# Reading a nanobody interface, replacement by replacement

The surface this nanobody covers is built from helices and a connecting loop, with aromatic side chains set among many charged ones. It belongs to a trigger factor C-terminal domain-containing protein from a marine sediment metagenome, and the sequence here may be just one domain.

Target: MTLIVNGEKIEDSIIQQEAERLRPSYEQAFKDMDPKEREAQLLDWSRENVIERVLINQEAKKNDDPIPEAPRARPESSCESSAH

Starting nanobody: QVQLQESGGGLVQPGGSLRLSCIASGRTFGIKEYGWFRQVPGKERTFVSGIMWSSGSTYYVNSVKGRFTISRDRAKNTVYLQMNSLKPEDTAVYYCAASKPPDFTIYWGQGTQVTVSS

Predicted complex (target, then binder):
């Protein structure tokens, strides 16, 4: 599936990369689901995370803001990313 | 923190129906999935159903497919679980759950008892 966020195309490899990052904790939490449905849910989570990160980066660039983090501390929903 | 308040549990006969509600309030930012887990005494909580908040995609454990339906009302920050054709093995405390990245931190409600007994 091809994702486009405000004109920015998101490569499938980025979604898969996010899925592999989440997989250890995700599969432990949902170990009793059917594996095919569990994989689909993991990919939905991964797409949501990537979309959020892309949107935050796009908004930061509109304001030409400096990087808001170090030394300033991290937002909690992720790290290079964050708030909805 | 997010606060989750369940309602709608009760005692019902086999074959009956119940509708659980879960109202989310407080710090809901960043939550990607809401859902329901259930727990029988002496066992760990197990996944029942979930709904991705943004897309509306739904997921179910096999034992409830075709009988339970999860849904959401985004305007009311409320998640529902319609439980039909209830069986004695559905008896459990049902917990509303809210999950957010990166490590699937799960926030829990206090639970509502569902008892299916003749």
């Amino acid at each position: 599936m091809t994702l486009i966020v405000n004109g920015e195309k998101i490569e499938d490899s980025i979604i898969q990369q996010e899925a592999e990052r989440l997989r250890p904790s995700y599969e432990q939490a949902f170990k009793d689901m059917d594996p095919k449905e569990r994989e689909a849910q993991l990919l939905d989570w991964s797409r949501e995370n990537v979309i959020e990160r892309v949107l935050i980066n796009q908004e930061a660039k509109k304001n030409d803001d400096p990087i808001p983090e170090a030394p300033r501390a991290r937002p909690e929903s992720s790290c290079e990313s964050s708030a909805h | 923190q997010v606060q989750l308040q369940e309602s709608g549990g009760g005692l019902v006969q086999p074959g009956g129906s119940l509708r659980l509600s879960c109202i989310a309030s407080g710090r809901t930012f960043g939550i990607k999935e809401y859902g329901w887990f259930r727990q029988v005494p002496g066992k760990e909580r197990t996944f029942v159903s979930g709904i991705m908040w943004s897309s509306g995609s739904t997921y179910y454990v096999n034992s409830v497919k075709g009988r339970f339906t999860i849904s959401r009302d985004r305007a009311k920050n409320t998640v529902y679980l319609q439980m039909n054709s209830l069986k004695p093995e559905d008896t459990a405390v049902y917990y509303c759950a809210a999950s957010k990245p990166p490590d699937f931190t799960i926030y829990w409600g206090q639970g509502t008892q569902v008892t299916v007994s003749s």

All structures and binding effects described here are computed, not measured. Numbering runs sequentially along each chain rather than by an antibody scheme. Replacements are always in the binder, and each variant is compared with the parent sequence, the best design so far. Only an improvement is carried forward.

## Y59→T and F104→P

Binder Y59 in CDR2 lies against target E37, A40, Q41 and D44, hydrogen bonding to D44. F104 in CDR3 meets target L22, S25, Y26 and W45. What happens when both rings go?

Prediction: Binding is computed to be far weaker, and no reliable pose emerges. Lost aromatic packing is a plausible cause, though the two effects cannot be separated.

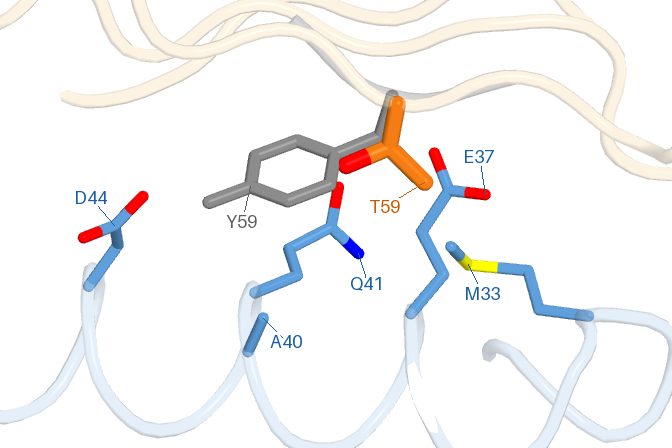
Y59→T overlaid on the parent pose, with the old side chain gray, the new one orange, and target M33, E37, A40, Q41 and D44 blue. Here and below, any dashes link polar atoms that lie close in one sampled model; the text follows the consensus of the predictions, so the two can differ.

## F29→N and S57→D

F29 in CDR1 has no lasting target contact, while S57 in CDR2 hydrogen bonds to target D44. How do asparagine and aspartate fare?

Prediction: Predicted affinity is about unchanged. D57 rests against target D44 despite their like charges, and the contacts do not explain this tolerance.

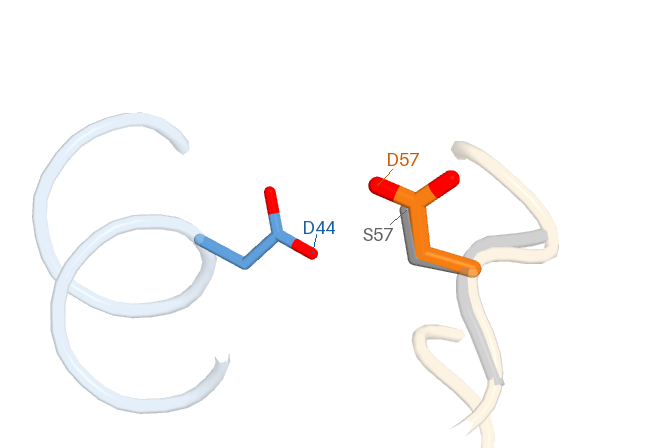
S57→D beside target D44.

## F29→N and P101→M

The same replacement of noncontacting F29 now accompanies one in CDR3, where P101 touches target W45 and N49. Does a flexible hydrophobic chain matter here?

Prediction: Modelled binding stays roughly level. M101 meets target L22 and W45, and binder K32 gains a hydrogen bond to target N49, so gains may offset losses.

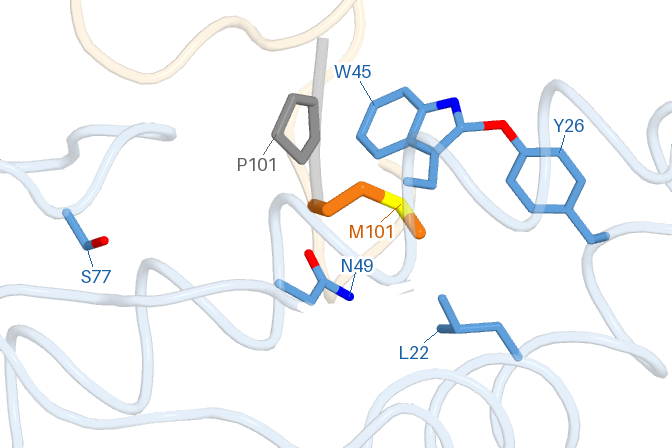
P101→M near target L22, Y26, W45 and N49.

## K32→R and F104→T

K32 in CDR1 leans on target W45 and forms a salt bridge with E52. F104 covers target L22, S25, Y26 and W45. What comes of enlarging one and shrinking the other?

Prediction: The pair is computed to be about neutral. T104 has no lasting contact, while R32 keeps lysine's partners, adds packing on target E48 and hydrogen bonds to N49. Arginine may compensate for the missing ring.

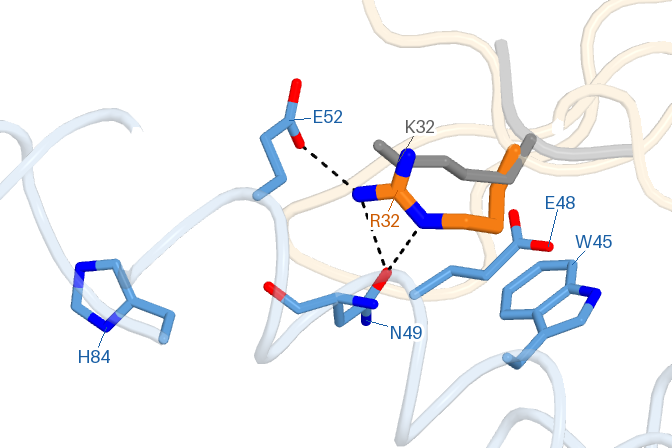
K32→R with target W45, E48, N49 and E52.

## M52→L and S55→R

In CDR2, M52 lies across target D44, W45 and E48, and S55 grazes E48. Do leucine and arginine suit this acidic stretch?

Prediction: Predicted binding is weaker. No dependable pose is found; branched leucine may fit less well than methionine, or arginine may be too bulky.

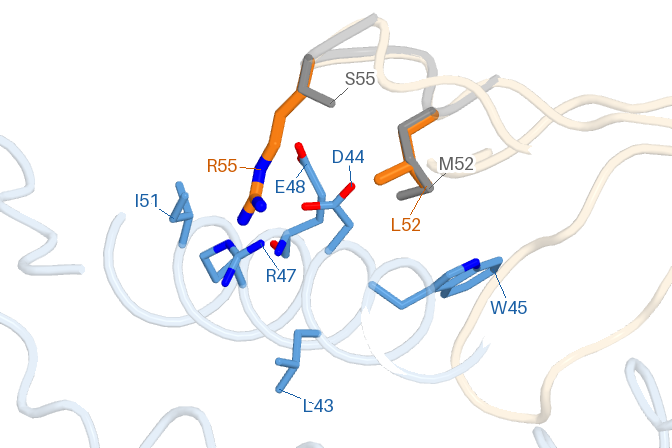
M52→L and S55→R overlaid on the parent pose, near target D44, W45, R47 and E48.

## Y59→I and P102→K

Y59 spans target E37, A40, Q41 and D44, whereas P102 in CDR3 only brushes target R21 and L22. What do isoleucine and lysine bring?

Prediction: Together they are predicted to diminish binding, leaving the pose uncertain. Losing tyrosine's hydrogen bond or placing a positive charge near target R21 could contribute.

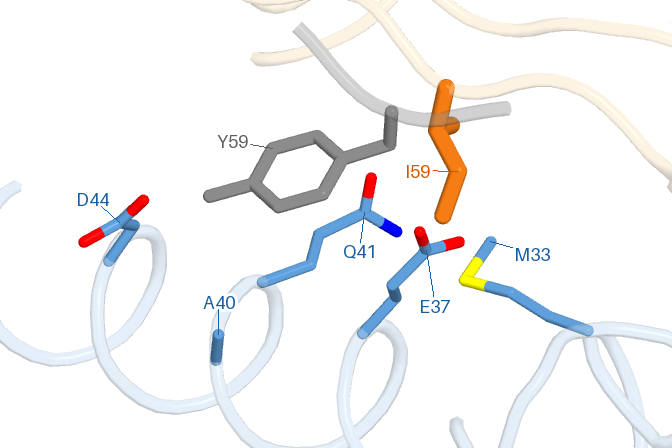
Y59→I with target M33, E37, A40, Q41 and D44.

## P101→S

Binder P101 sits against target W45 and N49. What if a small polar residue takes its place?

Prediction: Predicted affinity increases, and this variant becomes the parent sequence. S101 only skims target W45, so its contacts do not explain the gain. Removing proline's backbone constraint may let CDR3 settle more comfortably, although methionine, alongside F29→N, brings no such benefit.

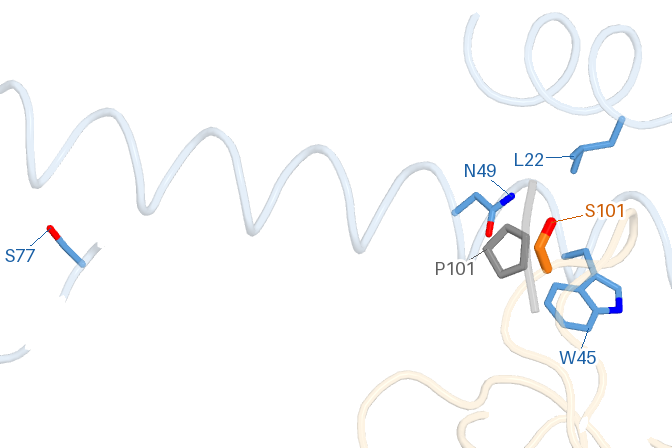
P101→S near target L22, W45 and N49.

## K32→D

In this parent sequence, K32 contacts target W45 and E48 and pairs with E52. How does the interface respond to a reversed charge?

Prediction: The replacement is computed to be strongly unfavorable, with no trustworthy pose. Aspartate probably gives up packing on the tryptophan while bringing negative charge toward two target glutamates.

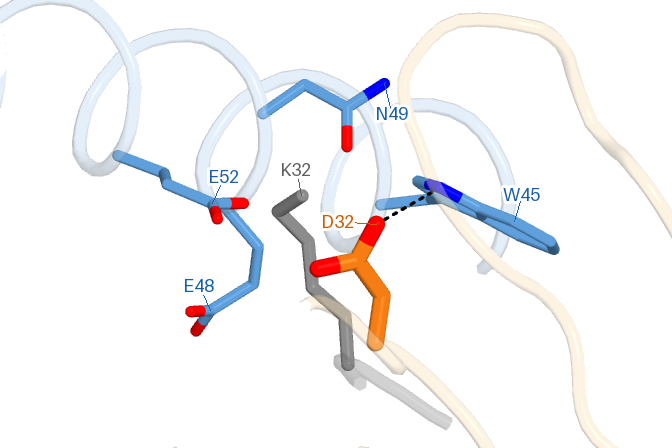
K32→D with target W45, E48, N49 and E52.

## S54→D and S101→T

S54 in CDR2 lightly touches target E48, as S101 does target W45. How much do these two serines matter?

Prediction: Predicted affinity decreases sharply, and the binder cannot be placed with confidence. D54 may repel target E48, or threonine's branch may disturb CDR3.

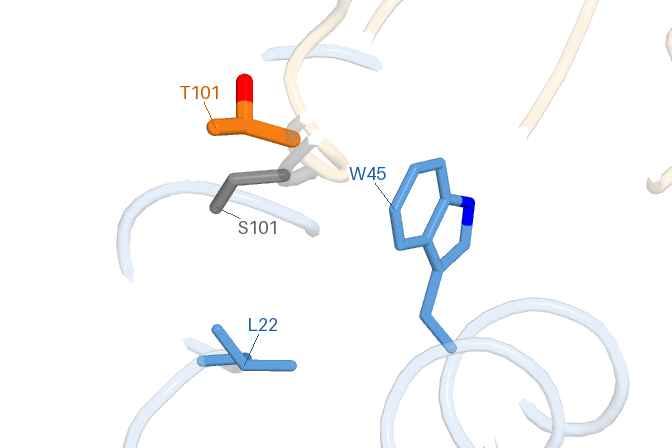
S101→T beside target L22 and W45.

## S57→A and K100→P

S57 hydrogen bonds to target D44, and K100 in CDR3 grazes target W45. What follows from removing a hydroxyl and stiffening a loop?

Prediction: The pair is predicted to weaken binding. A57 and P100 make only faint contact. New hydrogen bonds, from binder E33 to target Q41 and binder S54 to target E48, apparently fail to offset the lost bond or proline's constraint.

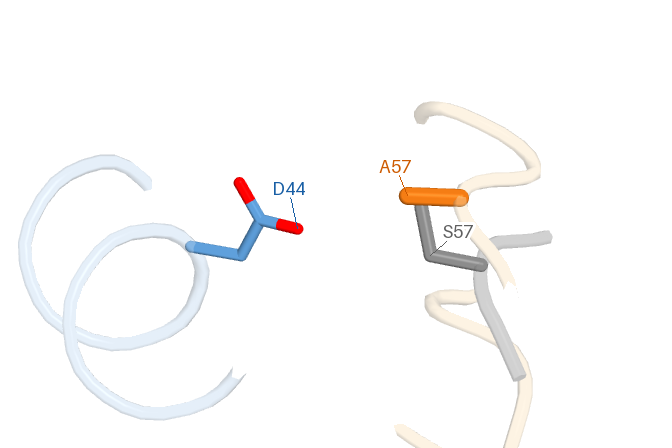
S57→A beside target D44.

## M52→I and K100→I

M52 now rests on target D44 and W45, while K100 just reaches W45. How do two isoleucines compare?

Prediction: Modelled binding is weaker. I52 contacts target D44 and E48 but leaves W45, which I100 only brushes. Binder S54 gains a hydrogen bond to target E48, but binder Y59 loses its packing on target D44. As with leucine, branching at 52 may be a poor fit.

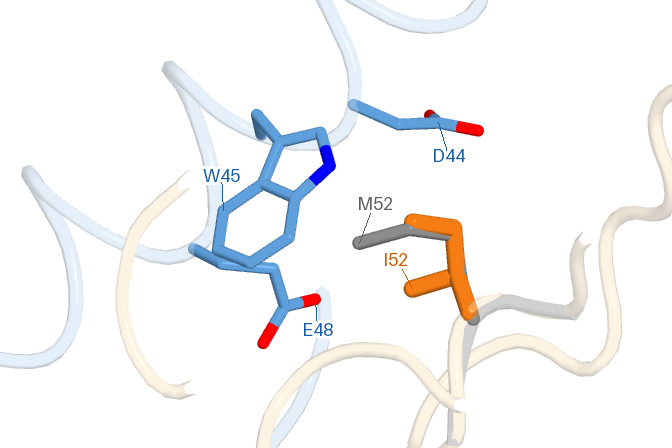
M52→I with target D44, W45 and E48, the parent binder overlaid on the new pose.

## K32→R and P102→G

K32 touches target W45 and E48 and bridges to E52; P102 skims target L22 and N49. What do a larger cation and a looser backbone do?

Prediction: Predicted affinity holds about steady. R32 forms salt bridges with target E48 and E52 and a hydrogen bond to N49, while G102 stays peripheral. The cost of stripping water from charges, or glycine's flexibility, may cancel the added bonds.

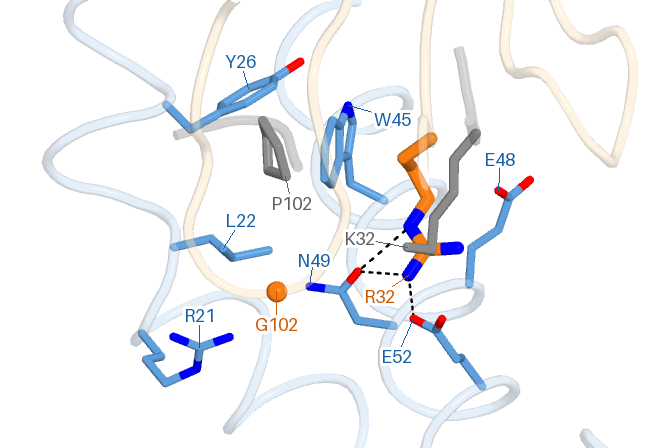
K32→R and P102→G with target R21, L22, W45, E48, N49 and E52.

## S55→I and S57→L

S55 grazes target D44 and E48, and S57 hydrogen bonds to D44. Does this part of CDR2 accept hydrophobic side chains?

Prediction: The change is computed to be unfavorable. Neither new residue makes much contact, binder Y59 loses target A40, and binder Y60 loses its backbone hydrogen bond to target E37. The added bulk may displace the neighboring strand.

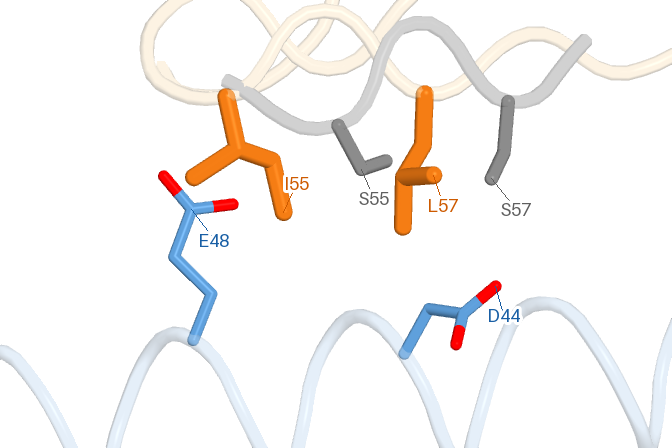
S55→I and S57→L near target D44 and E48.

## K32→L and Y59→A

K32 lies on target W45 and E48 and pairs with E52. Y59 covers target M33, E37, A40, Q41 and D44, with a hydrogen bond to D44. What happens without the charge and the ring?

Prediction: Predicted binding is much stronger, and both replacements enter the parent sequence. L32 nestles against target W45, E48 and N49, while A59 keeps only target Q41. Binder E33 moves its hydrogen bond from target W45 to Y26, binder S99 bonds to W45, and binder M52 reaches Q41. Binder S57 and Y60 lose their hydrogen bonds. Leucine's nonpolar fit beside the tryptophan may drive the gain, but neither replacement is tested alone.

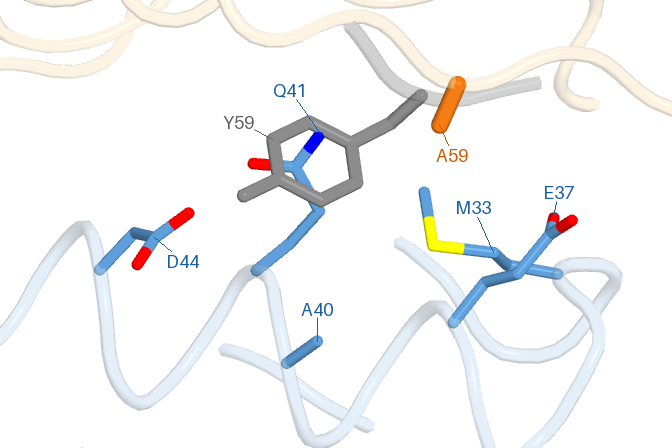
Y59→A with target M33, E37, A40, Q41 and D44.

## K100→N and F104→N

K100 brushes target W45, and F104 now sits among target S25, Y26, A29, F30 and W45. Can asparagines fill these places?

Prediction: They are predicted to diminish binding greatly, and no clear pose results. A small amide probably cannot replace a phenyl ring in this largely nonpolar patch, though N100 may contribute.

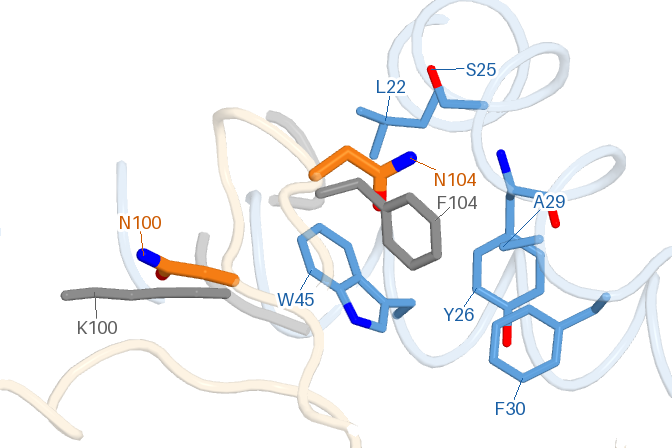
K100→N and F104→N overlaid on the parent pose, near target Y26, A29, F30 and W45.

## S101→Y and D103→S

In CDR3, S101 now hydrogen bonds to target E52, and D103 forms a salt bridge with target R21. What is the effect of adding a ring and removing a charge?

Prediction: Computed affinity decreases steeply. With the pose unresolved, crowding by tyrosine and loss of the polar links both remain possible causes.

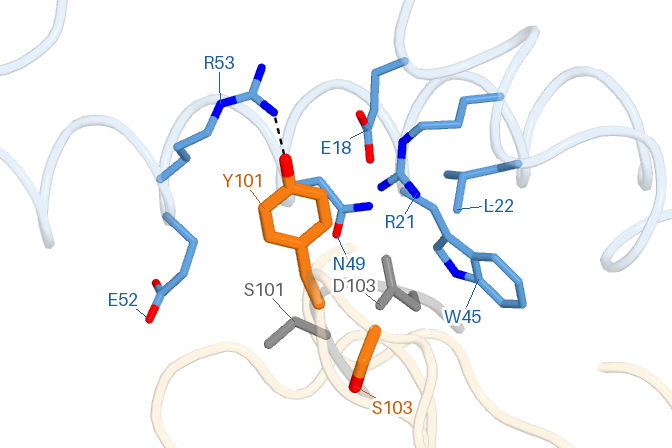
S101→Y and D103→S near target R21, W45, N49 and E52.

## F104→Y

F104 is surrounded by target S25, Y26, A29, F30 and W45. Does a single added hydroxyl make a difference?

Prediction: This replacement alone is predicted to weaken binding severely, and no convincing pose remains. In this parent sequence, the patch may offer the hydroxyl neither room nor a bonding partner.

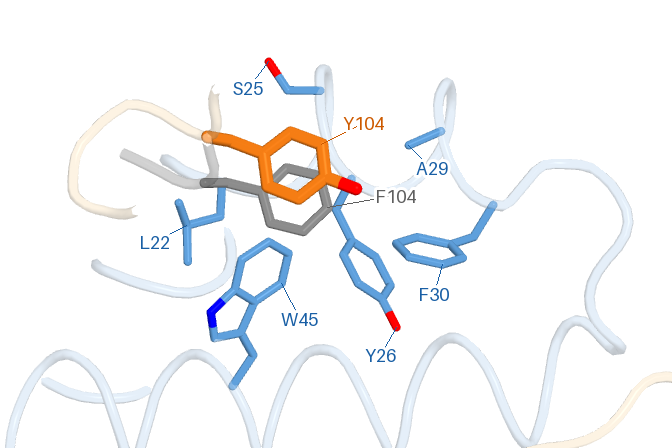
F104→Y among target L22, S25, Y26, A29, F30 and W45.

## I31→T and A59→Y

I31 in CDR1 has no persistent target contact, and A59 touches only target Q41. What happens when threonine arrives and tyrosine returns?

Prediction: The pair is predicted to boost binding and is carried forward. T31 makes no steady contact, while Y59 again covers target M33, E37, A40, Q41 and D44 and hydrogen bonds to D44. Binder Y60 regains its backbone bond to target E37. Binder E33 trades its bond to target Y26 for packing on Q41, and binder M52 shifts from target Q41 to E48. The restored tyrosine is the likelier cause, though an indirect effect of T31 is possible.

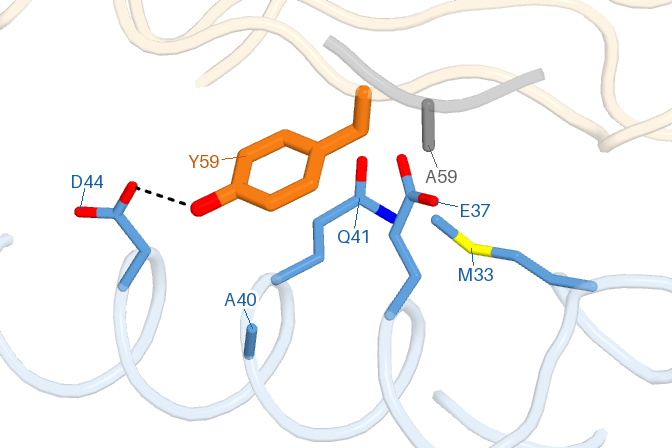
A59→Y with target M33, E37, A40, Q41 and D44.

## E33→M

Binder E33 in CDR1 rests against target Q41 and W45. Can an uncharged chain of similar length do the same job?

Prediction: Predicted binding is far weaker, with no reliable pose. Packing alone does not explain this; the carboxylate, which forms hydrogen bonds in earlier designs, may support a polar network or the loop's shape.

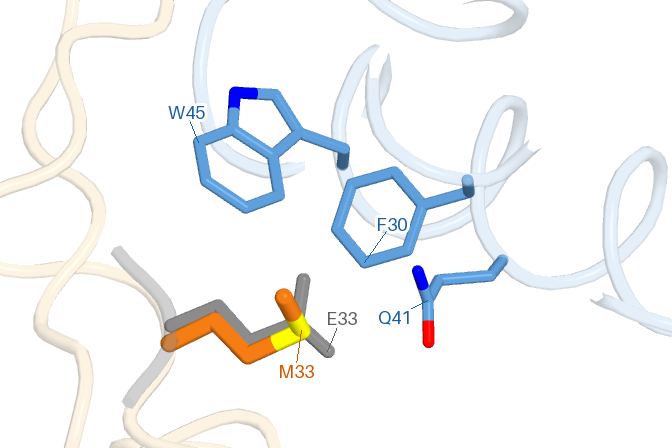
E33→M near target F30, Q41 and W45.

## What the predictions favor

The best design overall carries I31→T, K32→L and P101→S. Its interface is modelled with confidence, and its predicted binding is much stronger than the starting nanobody's.

Final nanobody: QVQLQESGGGLVQPGGSLRLSCIASGRTFGTLEYGWFRQVPGKERTFVSGIMWSSGSTYYVNSVKGRFTISRDRAKNTVYLQMNSLKPEDTAVYYCAASKSPDFTIYWGQGTQVTVSS

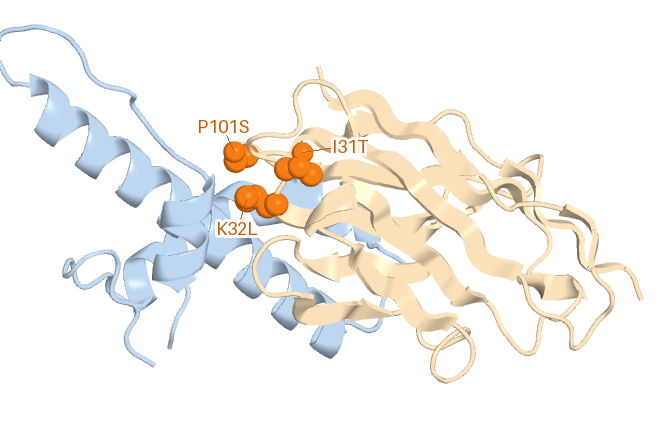
The final complex, with the target pale blue, the binder pale orange and side chains that differ from the start as orange spheres.

The predictions favor surrounding target W45 with binder leucine at 32, glutamate at 33, methionine at 52, serine at 99 and phenylalanine at 104. Single replacements support E33, F104 and a small serine at 101 most directly; the evidence for L32, M52 and the broad contact of Y59 comes from paired changes, and S99 is never varied.

Around this center, binder framework residues F37 and F47 cover target F30. Salt bridges join binder E44, K65 and D103 to target K31, E37 and R21, respectively, and binder S101 hydrogen bonds to target E52.

The predictions disfavor aspartate at 32, methionine at 33 and tyrosine at 104. Less certainly, they argue against branching at 52, an acid at 54, bulky residues at 55 and 57, and losing the ring at 104, which is tolerated only as threonine alongside K32→R. Overall, they appear to reward a close fit around the target's tryptophan more than additional salt bridges.